Researcher: The target is an HTH hxlR-type domain-containing protein from Bacteroidota: MKTKQQAIIEKICPLEFAVNTISGKWKIPIIWRINEGEKRPSEMLRGIVSVDRRVLNQQLKELEGDGILSKKSFNELPPRVEYTLTPLGEKLVEVLWKLNAWGELLMEEKANN

The starting binder is an antibody Fv: VH: QVQLQESGPGLVKPSETLSLTCTVSGFSGYANSDHWVRQAPGKGLEWLGVIRDNGSTNYNTPFTSRLTISVDTSKNQFSLKLSSVTAADTAVYYCARFVSGGLLHWGQGTLVTVSS VL: EIVLTQSPDFQSVTPKEKVTITCRASQSVTISVHWYQQKPDQSPKLLIKHADILVSGIPSRFSGSGSGTDFTLTINSLEAEDAATYYCQQHRRKTSTFGQGTKLEIK

In silico complex, binder last:
């Protein structure tokens, strides 16, 4: 018998699944900053306008749970956590650059109207 | 439209600190980063370092002990300080802004000569 | 440290010819290679980003390819205005490096 997760995946097209995984106001900004080399939530919190710590941490947890990020905890005082892209996350970033290029074309089209 | 302009002294004495400022105008989205690149006369491009909109920096390895990049967000400026300069630091210095995967916007460059 | 080695260092070419410039990274940079054109006394100009994405406003005779360690910039029908020095750049994570440059001249 299939798990609940397996049954859901079989009912949704891969494109819809991908879009749903990265949807929302914060997922793309977070992925971009980690791809540039930001690793600590405090770095991201300072750079992403209007996000608070609770929302940021929830988004990071979701991205980790989806296999896009991995988390590393350091035994330091004060405690420190870092996030990095997984191999799956790095492949996602390659796709996002193509989507970004299409987004640039769309923005140019709207600016000309 | 994003524009960058370098400013600062064109002549610096050996052992002193080279100091440049880049003024940025225009908006280019979120998660931008600002870079310094230099080019010695007749030579190739050399990446020096980056500062991000959250103030974090990274420097090219040979420069980590001498280079400081900083930002003044109230003035839309970022700056370069390179200490203990020698004739080898004579170069055209460019500021540039990273947008959507590349250094899309460049200043015109400013020649800095290190000489007695 | 990631070293980028371009080939050739210099090439004298005839207009309308196809020109290929290569860039080899000392370790994988995935697709994080960008190509620049620089004419004398001018700032560099971004041509190609992420190995194969043409920047808006750059002529379609320019194209790029590659992934991992081997990357190529191609000019399909060289024009006189393409005489310049070309650089590849990697920016995989926190830091960046440039290749040594390839100078193209018109015969």
């Amino acid at each position: 018998m299939k798990t609940k997760q397996q049954a859901i995946i079989e009912k949704i097209c891969p494109l819809e699944f991908a879009v749903n995984t990265i949807s929302g106001k914060w997922k793309i900004p977070i992925i971009w900053r980690i791809n540039e080399g930001e690793k600590r939530p405090s770095e991201m919190l300072r750079g992403i306008v209007s996000v608070d710590r609770r929302v940021l941490n929830q988004q990071l947890k979701e991205l980790e749970g989806d296999g896009i990020l991995s988390k590393k905890s350091f035994n330091e005082l004060p405690p420190r956590v870092e996030y990095t892209l997984t191999p799956l996350g790095e492949k996602l970033v390659e796709v996002l650059w193509k989507l970004n290029a299409w987004g640039e074309l769309l923005m140019e089209e709207k600016a000309n109207n | 439209q994003v524009q960058l302009q370098e400013s600062g002294p064109g002549l610096v004495k050996p052992s002193e600190t080279l100091s440049l400022t880049c003024t940025v105008s225009g908006f280019s989205g979120y998660a931008n980063s600002d870079h310094w690149v230099r080019q010695a006369p007749g030579k190739g491009l050399e990446w020096l370092g980056v500062i991000r909109d959250n103030g974090s920096t990274n420097y090219n390895t040979p420069f980590t002990s001498r280079l400081t990049i900083s930002v003044d967000t109230s003035k839309n400026q970022f700056s370069l300080k390179l200490s203990s300069v020698t004739a080898a630091d004579t170069a055209v210095y460019y500021c540039a802004r990273f947008v959507s995967g590349g250094l899309l916007h460049w200043g015109q460059g400013t020649l800095v000569t290190v000489s007695s | 440290e990631i070293v980028l080695t371009q080939s050739p260092d210099f090439q004298s070419v005839t207009p309308k010819e196809k020109v290929t410039i290569t860039c080899r990274a000392s370790q994988s940079v995935t697709i994080s290679v960008h190509w620049y054109q620089q004419k004398p006394d001018q700032s560099p100009k971004l041509l190609i980003k992420h190995a194969d994405i043409l920047v808006s406003g750059i002529p379609s005779r320019f194209s790029g390819s590659g992934s991992g360690t081997d990357f190529t910039l191609t000019i399909n029908s060289l024009e006189a205005e393409d005489a310049a020095t070309y650089y590849c750049q990697q920016h995989r994570r926190k830091t960046s490096t440039f290749g040594q440059g390839t100078k193209l001249e018109i015969k």

Numbering is sequential along each chain. How does the binder sit?

Modeller: Every structure and outcome here is computed rather than measured. Heavy CDR2 meets target Arg33, Glu36, Glu38, Glu43 and Arg46. Light CDR3 reaches target Glu36, Gly37 and Glu90, while light CDR2 lies along the helix bearing target Trp97, Lys98 and Ala101. Each step is compared with the template, the best design so far.

Researcher: Light His50 rests against target Trp97. Does changing histidine 50 to glycine make the binder less effective?

Modeller: Yes, it is predicted to be less effective, so the template stays. No reliable pose emerges, but glycine presumably leaves the tryptophan without a ring to lean on.

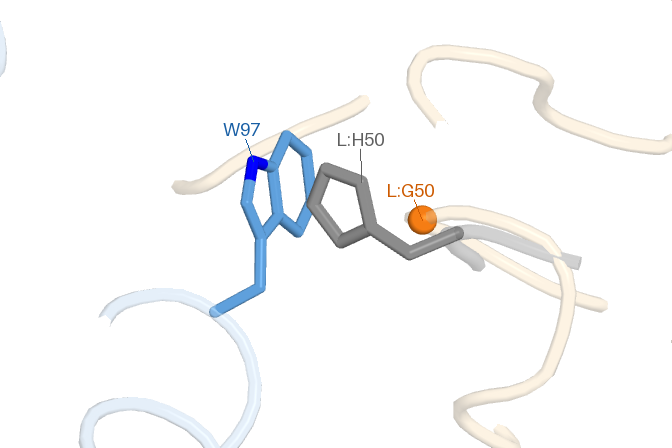
Light histidine 50 to glycine beside target Trp97, with the old side chain gray, the new one orange and target residues blue. Here and below, any dashes link polar atoms that lie close in one sampled model; the text goes by what most predictions agree on, which may be fewer bonds.

Researcher: Light Arg92 forms a salt bridge with target Glu90. Is the version with arginine 92 to tyrosine a better binder?

Modeller: No, they are predicted to be on par, and arginine stays. Tyrosine hydrogen-bonds to the same glutamate, perhaps compensating for the bridge. Heavy Tyr30 loses target Pro29, and light Ser56 loses target Glu108.

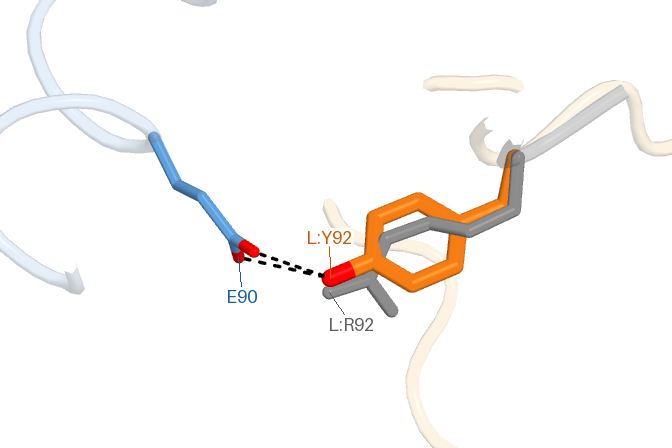
Light arginine 92 to tyrosine beside target Glu90.

Researcher: Heavy Asn54 hydrogen-bonds to target Glu38 and the Glu43 backbone, and leans on target Arg46. Light Lys94 lies against target Gly37, near target Lys39. Would heavy asparagine 54 to serine, with light lysine 94 to glycine, strengthen the grip?

Modeller: Yes, predicted binding strengthens greatly, and this becomes the template. Heavy Ser54 keeps target Glu38 and Arg46, adding a backbone hydrogen bond with the latter. Light Gly94 bonds backbone to backbone with target Glu36, and heavy Arg52 and Ser56 gain contact with target Glu38. Less bulk and less repulsion between lysines may let the loops settle, though neither replacement can take sole credit.

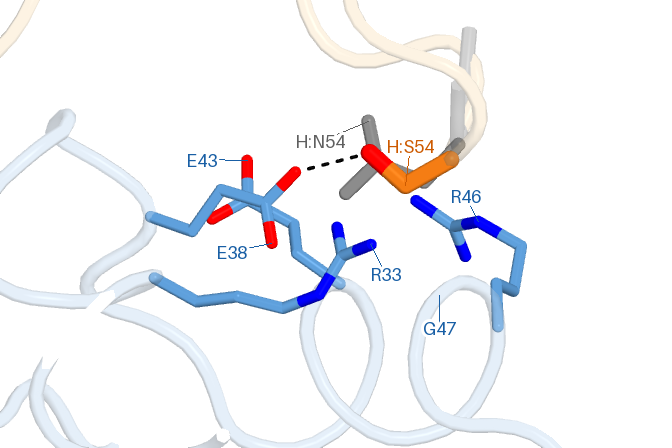
Heavy asparagine 54 to serine near target Glu38, Glu43 and Arg46.

Researcher: Light Ile53 touches target Ala101. Is isoleucine 53 to valine likely to make the binder stickier?

Modeller: No, predicted binding is about unchanged, so isoleucine stays. Valine covers the same alanine, suggesting the extra carbon adds little.

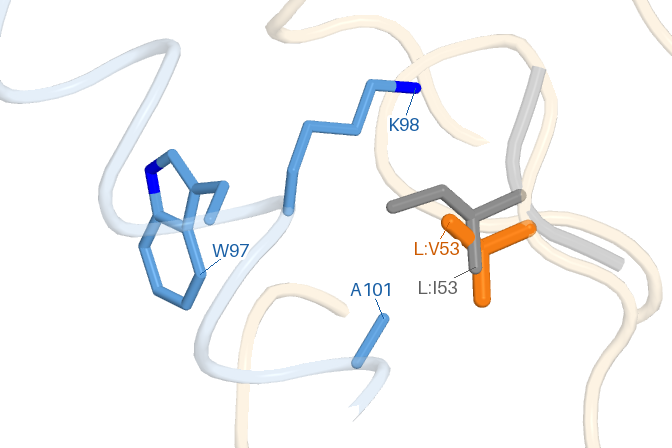
Light isoleucine 53 to valine near target Trp97, Lys98 and Ala101.

Researcher: Heavy Asn58 only grazes target Glu36. Does asparagine 58 to arginine make the binder less effective?

Modeller: No, it is modelled as about equally effective, and the template stands. Arginine bonds to the target Gly37 backbone, but heavy Ser56 loses target Glu38, so gains and losses may cancel.

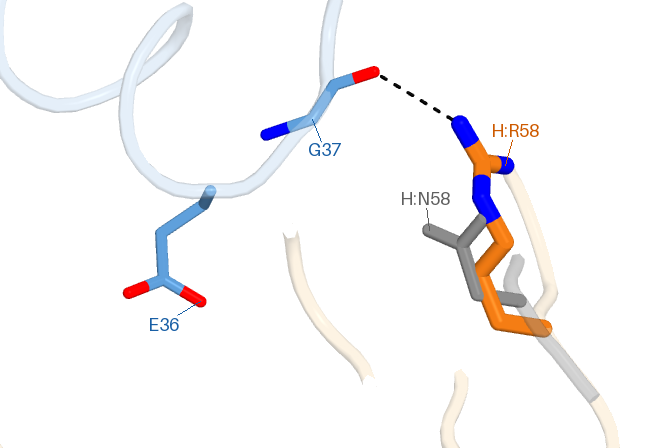
Heavy asparagine 58 to arginine beside target Glu36 and Gly37.

Researcher: Heavy Ser54 bonds with target Glu38 and Arg46. Does serine 54 to tyrosine give a better binder?

Modeller: No, the predictions put them level, and serine stays. Tyrosine keeps the glutamate bond and spreads over target Glu38, Arg46 and Gly47. Hydrogen bonds lost by heavy Arg52 and Ser56 may offset that packing.

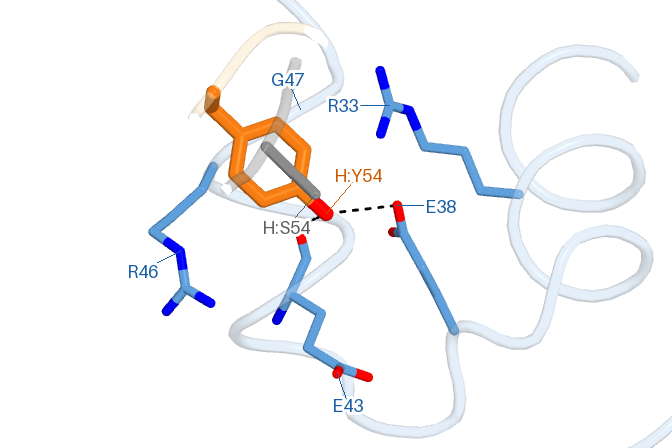
Heavy serine 54 to tyrosine near target Glu38, Arg46 and Gly47.

Researcher: Heavy Tyr30 brushes target Trp32, and light His50 meets target Trp97. Would heavy tyrosine 30 to valine, with light histidine 50 to phenylalanine, strengthen the grip?

Modeller: No, the predicted grip weakens, and both are dropped. Valine finds no stable contact, while phenylalanine still meets the tryptophan. Losing either tyrosine's bulk or histidine's polarity could be responsible.

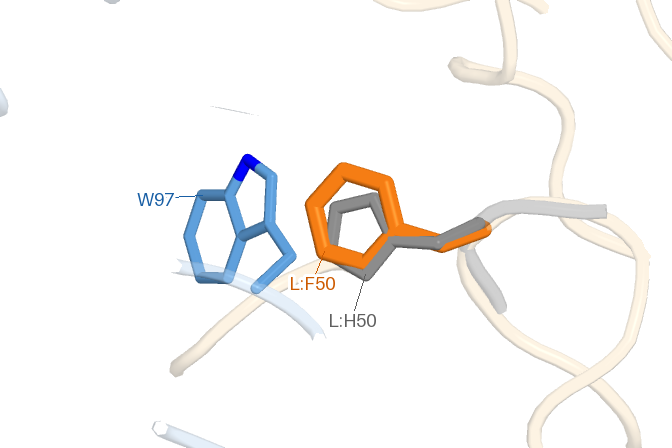
Light histidine 50 to phenylalanine beside target Trp97.

Researcher: Light Asp52 makes a salt bridge with target Lys98. Is aspartate 52 to glutamate likely to make the binder stickier?

Modeller: No, expected binding is much the same, so aspartate stays. The bridge survives, suggesting that either length of acid fits.

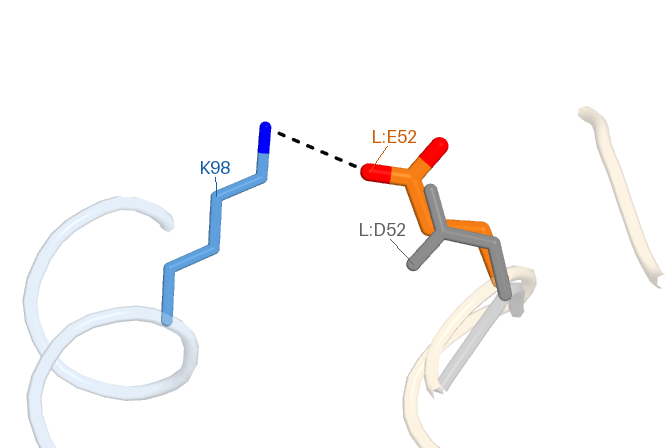
Light aspartate 52 to glutamate beside target Lys98.

Researcher: Heavy Tyr30 skims target Trp32, and heavy Ser54 holds target Glu38 and Arg46. Does tyrosine 30 to asparagine, with serine 54 to arginine, make the binder less effective?

Modeller: Yes, it is predicted to be less effective, and neither is kept. Asparagine has no lasting contact. Arginine lies on target Arg46 and Gly47 and bonds to the former's backbone, but gives up target Glu38, while heavy Arg52 and Ser56 also lose hydrogen bonds. That thinner network may explain it, although the two replacements cannot be separated.

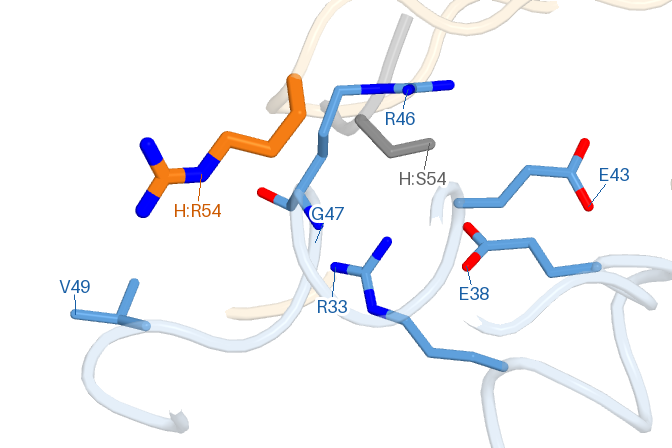
Heavy serine 54 to arginine near target Glu38, Arg46 and Gly47.

Researcher: Light Arg93 has a salt bridge with target Glu90 and a backbone bond with target Asn35. Is the version with arginine 93 to lysine a better binder?

Modeller: No, they are computed to be on par, and arginine stays. Lysine keeps the bridge and loses the backbone bond, apparently at little cost.

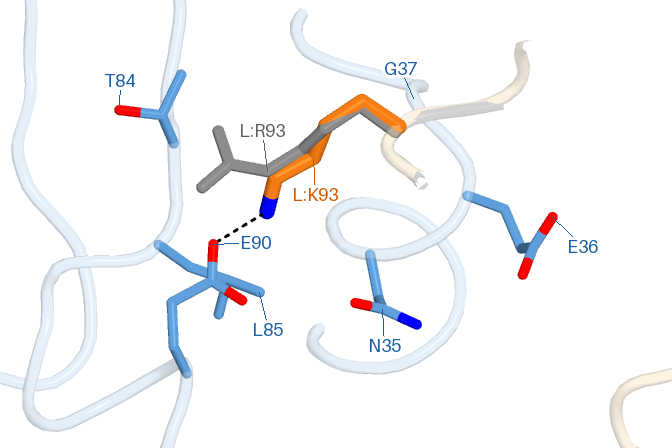
Light arginine 93 to lysine near target Asn35 and Glu90.

Researcher: Light Gly94 bonds to the target Glu36 backbone. Would glycine 94 to arginine strengthen the grip?

Modeller: No, it weakens the modelled grip, so glycine stays. Arginine presses on target Gly37 and Lys39, the backbone bond disappears, and heavy Ser56 loses target Glu38. Crowding is a plausible cause, perhaps worsened by the neighbouring positive charges.

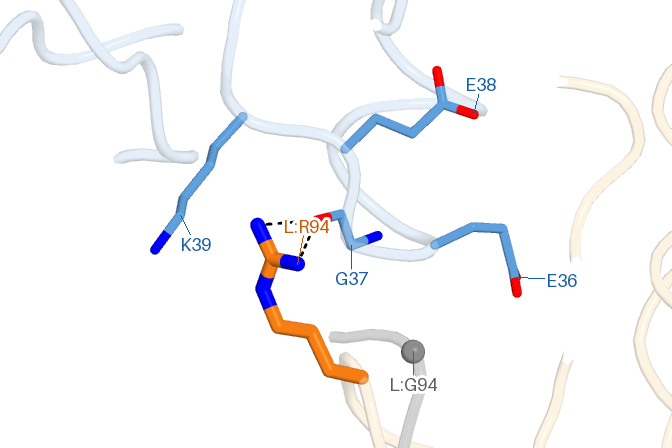
Light glycine 94 to arginine near target Glu36, Gly37 and Lys39.

Researcher: Light His50 sits on target Trp97, and light Gly94 bonds with target Glu36. Is histidine 50 to arginine, with glycine 94 to histidine, likely to make the binder stickier?

Modeller: No, it is predicted to be far less sticky, and the template stands. Arginine still contacts the tryptophan. Histidine lies against target Gly37 and Lys39 without the backbone bond, again suggesting crowding, but either replacement could contribute.

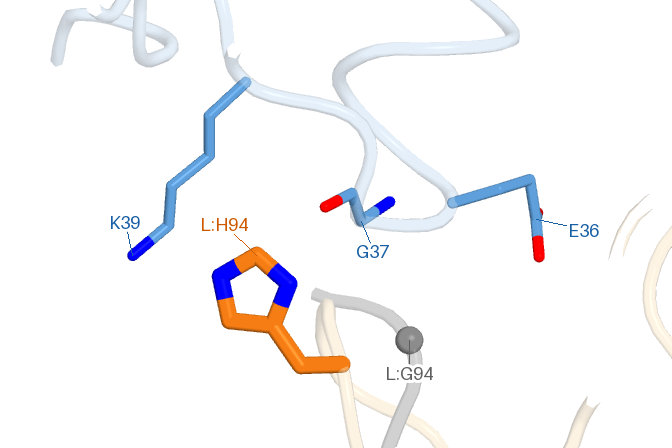
Light glycine 94 to histidine near target Glu36, Gly37 and Lys39.

Researcher: Light Arg92 still pairs with target Glu90. On the present template, does arginine 92 to tyrosine make the binder less effective?

Modeller: No, it is predicted to be more effective, and becomes the template. Tyrosine now lies against the glutamate as well as bonding to it, and light Arg93 trades its backbone bond with target Asn35 for a bond to the target Leu85 backbone. This replacement is neutral in the starting design, so light Gly94 or heavy Ser54 may help the ring settle.

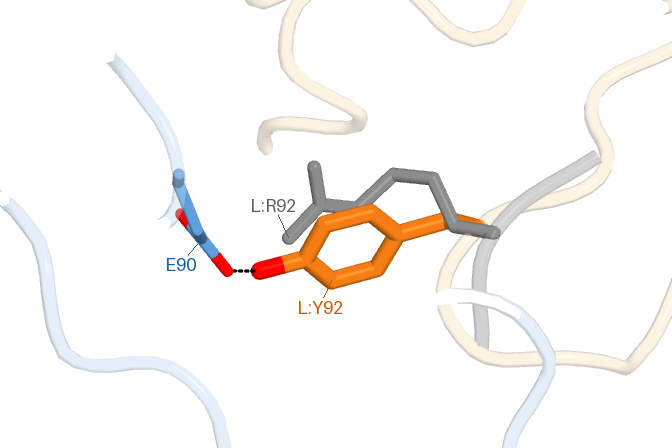
Light arginine 92 to tyrosine beside target Glu90.

Researcher: Light Gly94 now only brushes target Asn35, Glu36 and Gly37. Does glycine 94 to asparagine give a better binder?

Modeller: No, a poorer one by prediction, so glycine stays. Asparagine just grazes target Gly37, and light Arg93 loses target Leu85. Since an uncharged side chain also hurts, the loop probably benefits from glycine's small size or backbone freedom.

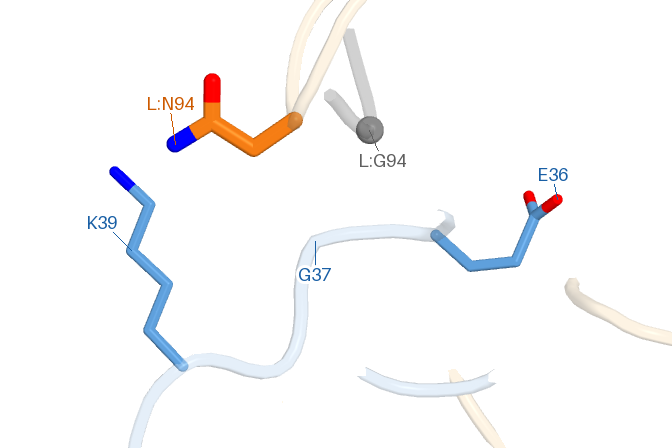
Light glycine 94 to asparagine near target Glu36, Gly37 and Lys39.

Researcher: Heavy Asp53 forms a salt bridge with target Arg33. Would aspartate 53 to serine strengthen the grip?

Modeller: No, computed binding stays roughly where it is, and aspartate remains. Serine hydrogen-bonds to the same arginine, so a neutral polar partner seems sufficient.

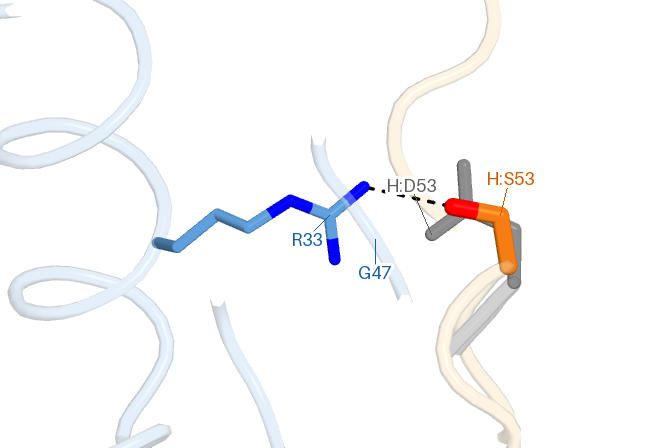
Heavy aspartate 53 to serine near target Arg33 and Gly47.

Researcher: Light Arg93 holds target Glu90 and the Leu85 backbone. Is arginine 93 to leucine likely to make the binder stickier?

Modeller: No, predicted binding is about unchanged, and arginine stays. Leucine rests on target Asn35, and light Ile31 gains target Trp97. This packing may compensate for the lost polar contacts.

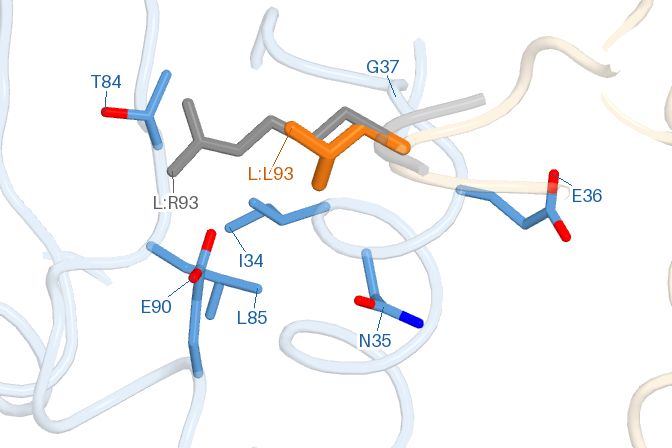
Light arginine 93 to leucine near target Asn35, Leu85 and Glu90.

Researcher: Heavy Phe98, in CDR3, scarcely reaches target Glu36. Does phenylalanine 98 to glutamine make the binder less effective?

Modeller: No, it is modelled as more effective, and becomes the template. Glutamine hydrogen-bonds to target Glu36, and heavy Ser100 gains a bond to target Asn100. An amide donor probably suits that carboxylate better than a nonpolar ring does.

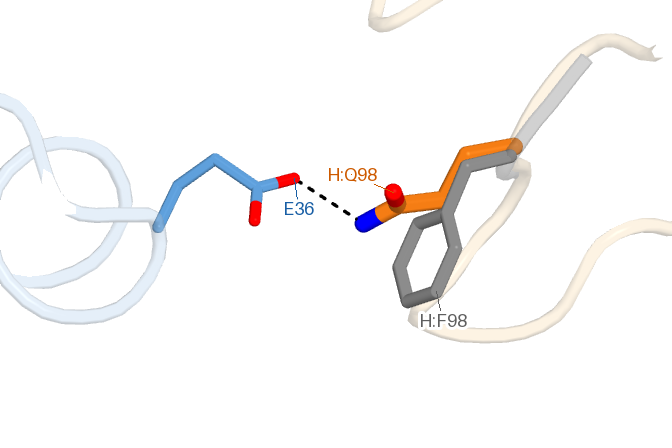
Heavy phenylalanine 98 to glutamine beside target Glu36.

Researcher: Which design is best overall?

Modeller: This one, predicted to bind far better than the start: VH: QVQLQESGPGLVKPSETLSLTCTVSGFSGYANSDHWVRQAPGKGLEWLGVIRDSGSTNYNTPFTSRLTISVDTSKNQFSLKLSSVTAADTAVYYCARQVSGGLLHWGQGTLVTVSS VL: EIVLTQSPDFQSVTPKEKVTITCRASQSVTISVHWYQQKPDQSPKLLIKHADILVSGIPSRFSGSGSGTDFTLTINSLEAEDAATYYCQQHYRGTSTFGQGTKLEIK

It carries heavy asparagine 54 to serine and phenylalanine 98 to glutamine, with light arginine 92 to tyrosine and lysine 94 to glycine. Its interface is modelled with confidence.

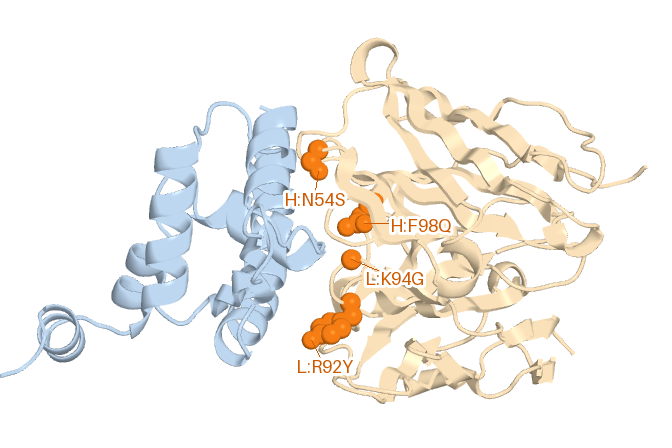
The whole final complex, with the target pale blue, the binder pale orange and side chains that differ from the start as orange spheres.

Researcher: What does this target want from a binder?

Modeller: The predictions favor hydrogen-bond donors around its glutamates: heavy Gln98 and light His91 at target Glu36, heavy Ser54 and Ser56 at target Glu38, and, in this setting, light Tyr92 at target Glu90. They also favor keeping light His50 against target Trp97. Salt bridges join light Asp52 to target Lys98 and the untested light Lys49 to target Glu104.

There is latitude for either acid at light 52, valine at light 53, lysine or leucine at light 93, serine at heavy 53 and tyrosine at heavy 54. The predictions argue against removing the side chain at light 50 and, less certainly because those replacements come in pairs, against replacing heavy Tyr30 or putting arginine at heavy 54. Most consistently, they favor glycine at light 94, keeping bulk and positive charge away from target Gly37 and Lys39.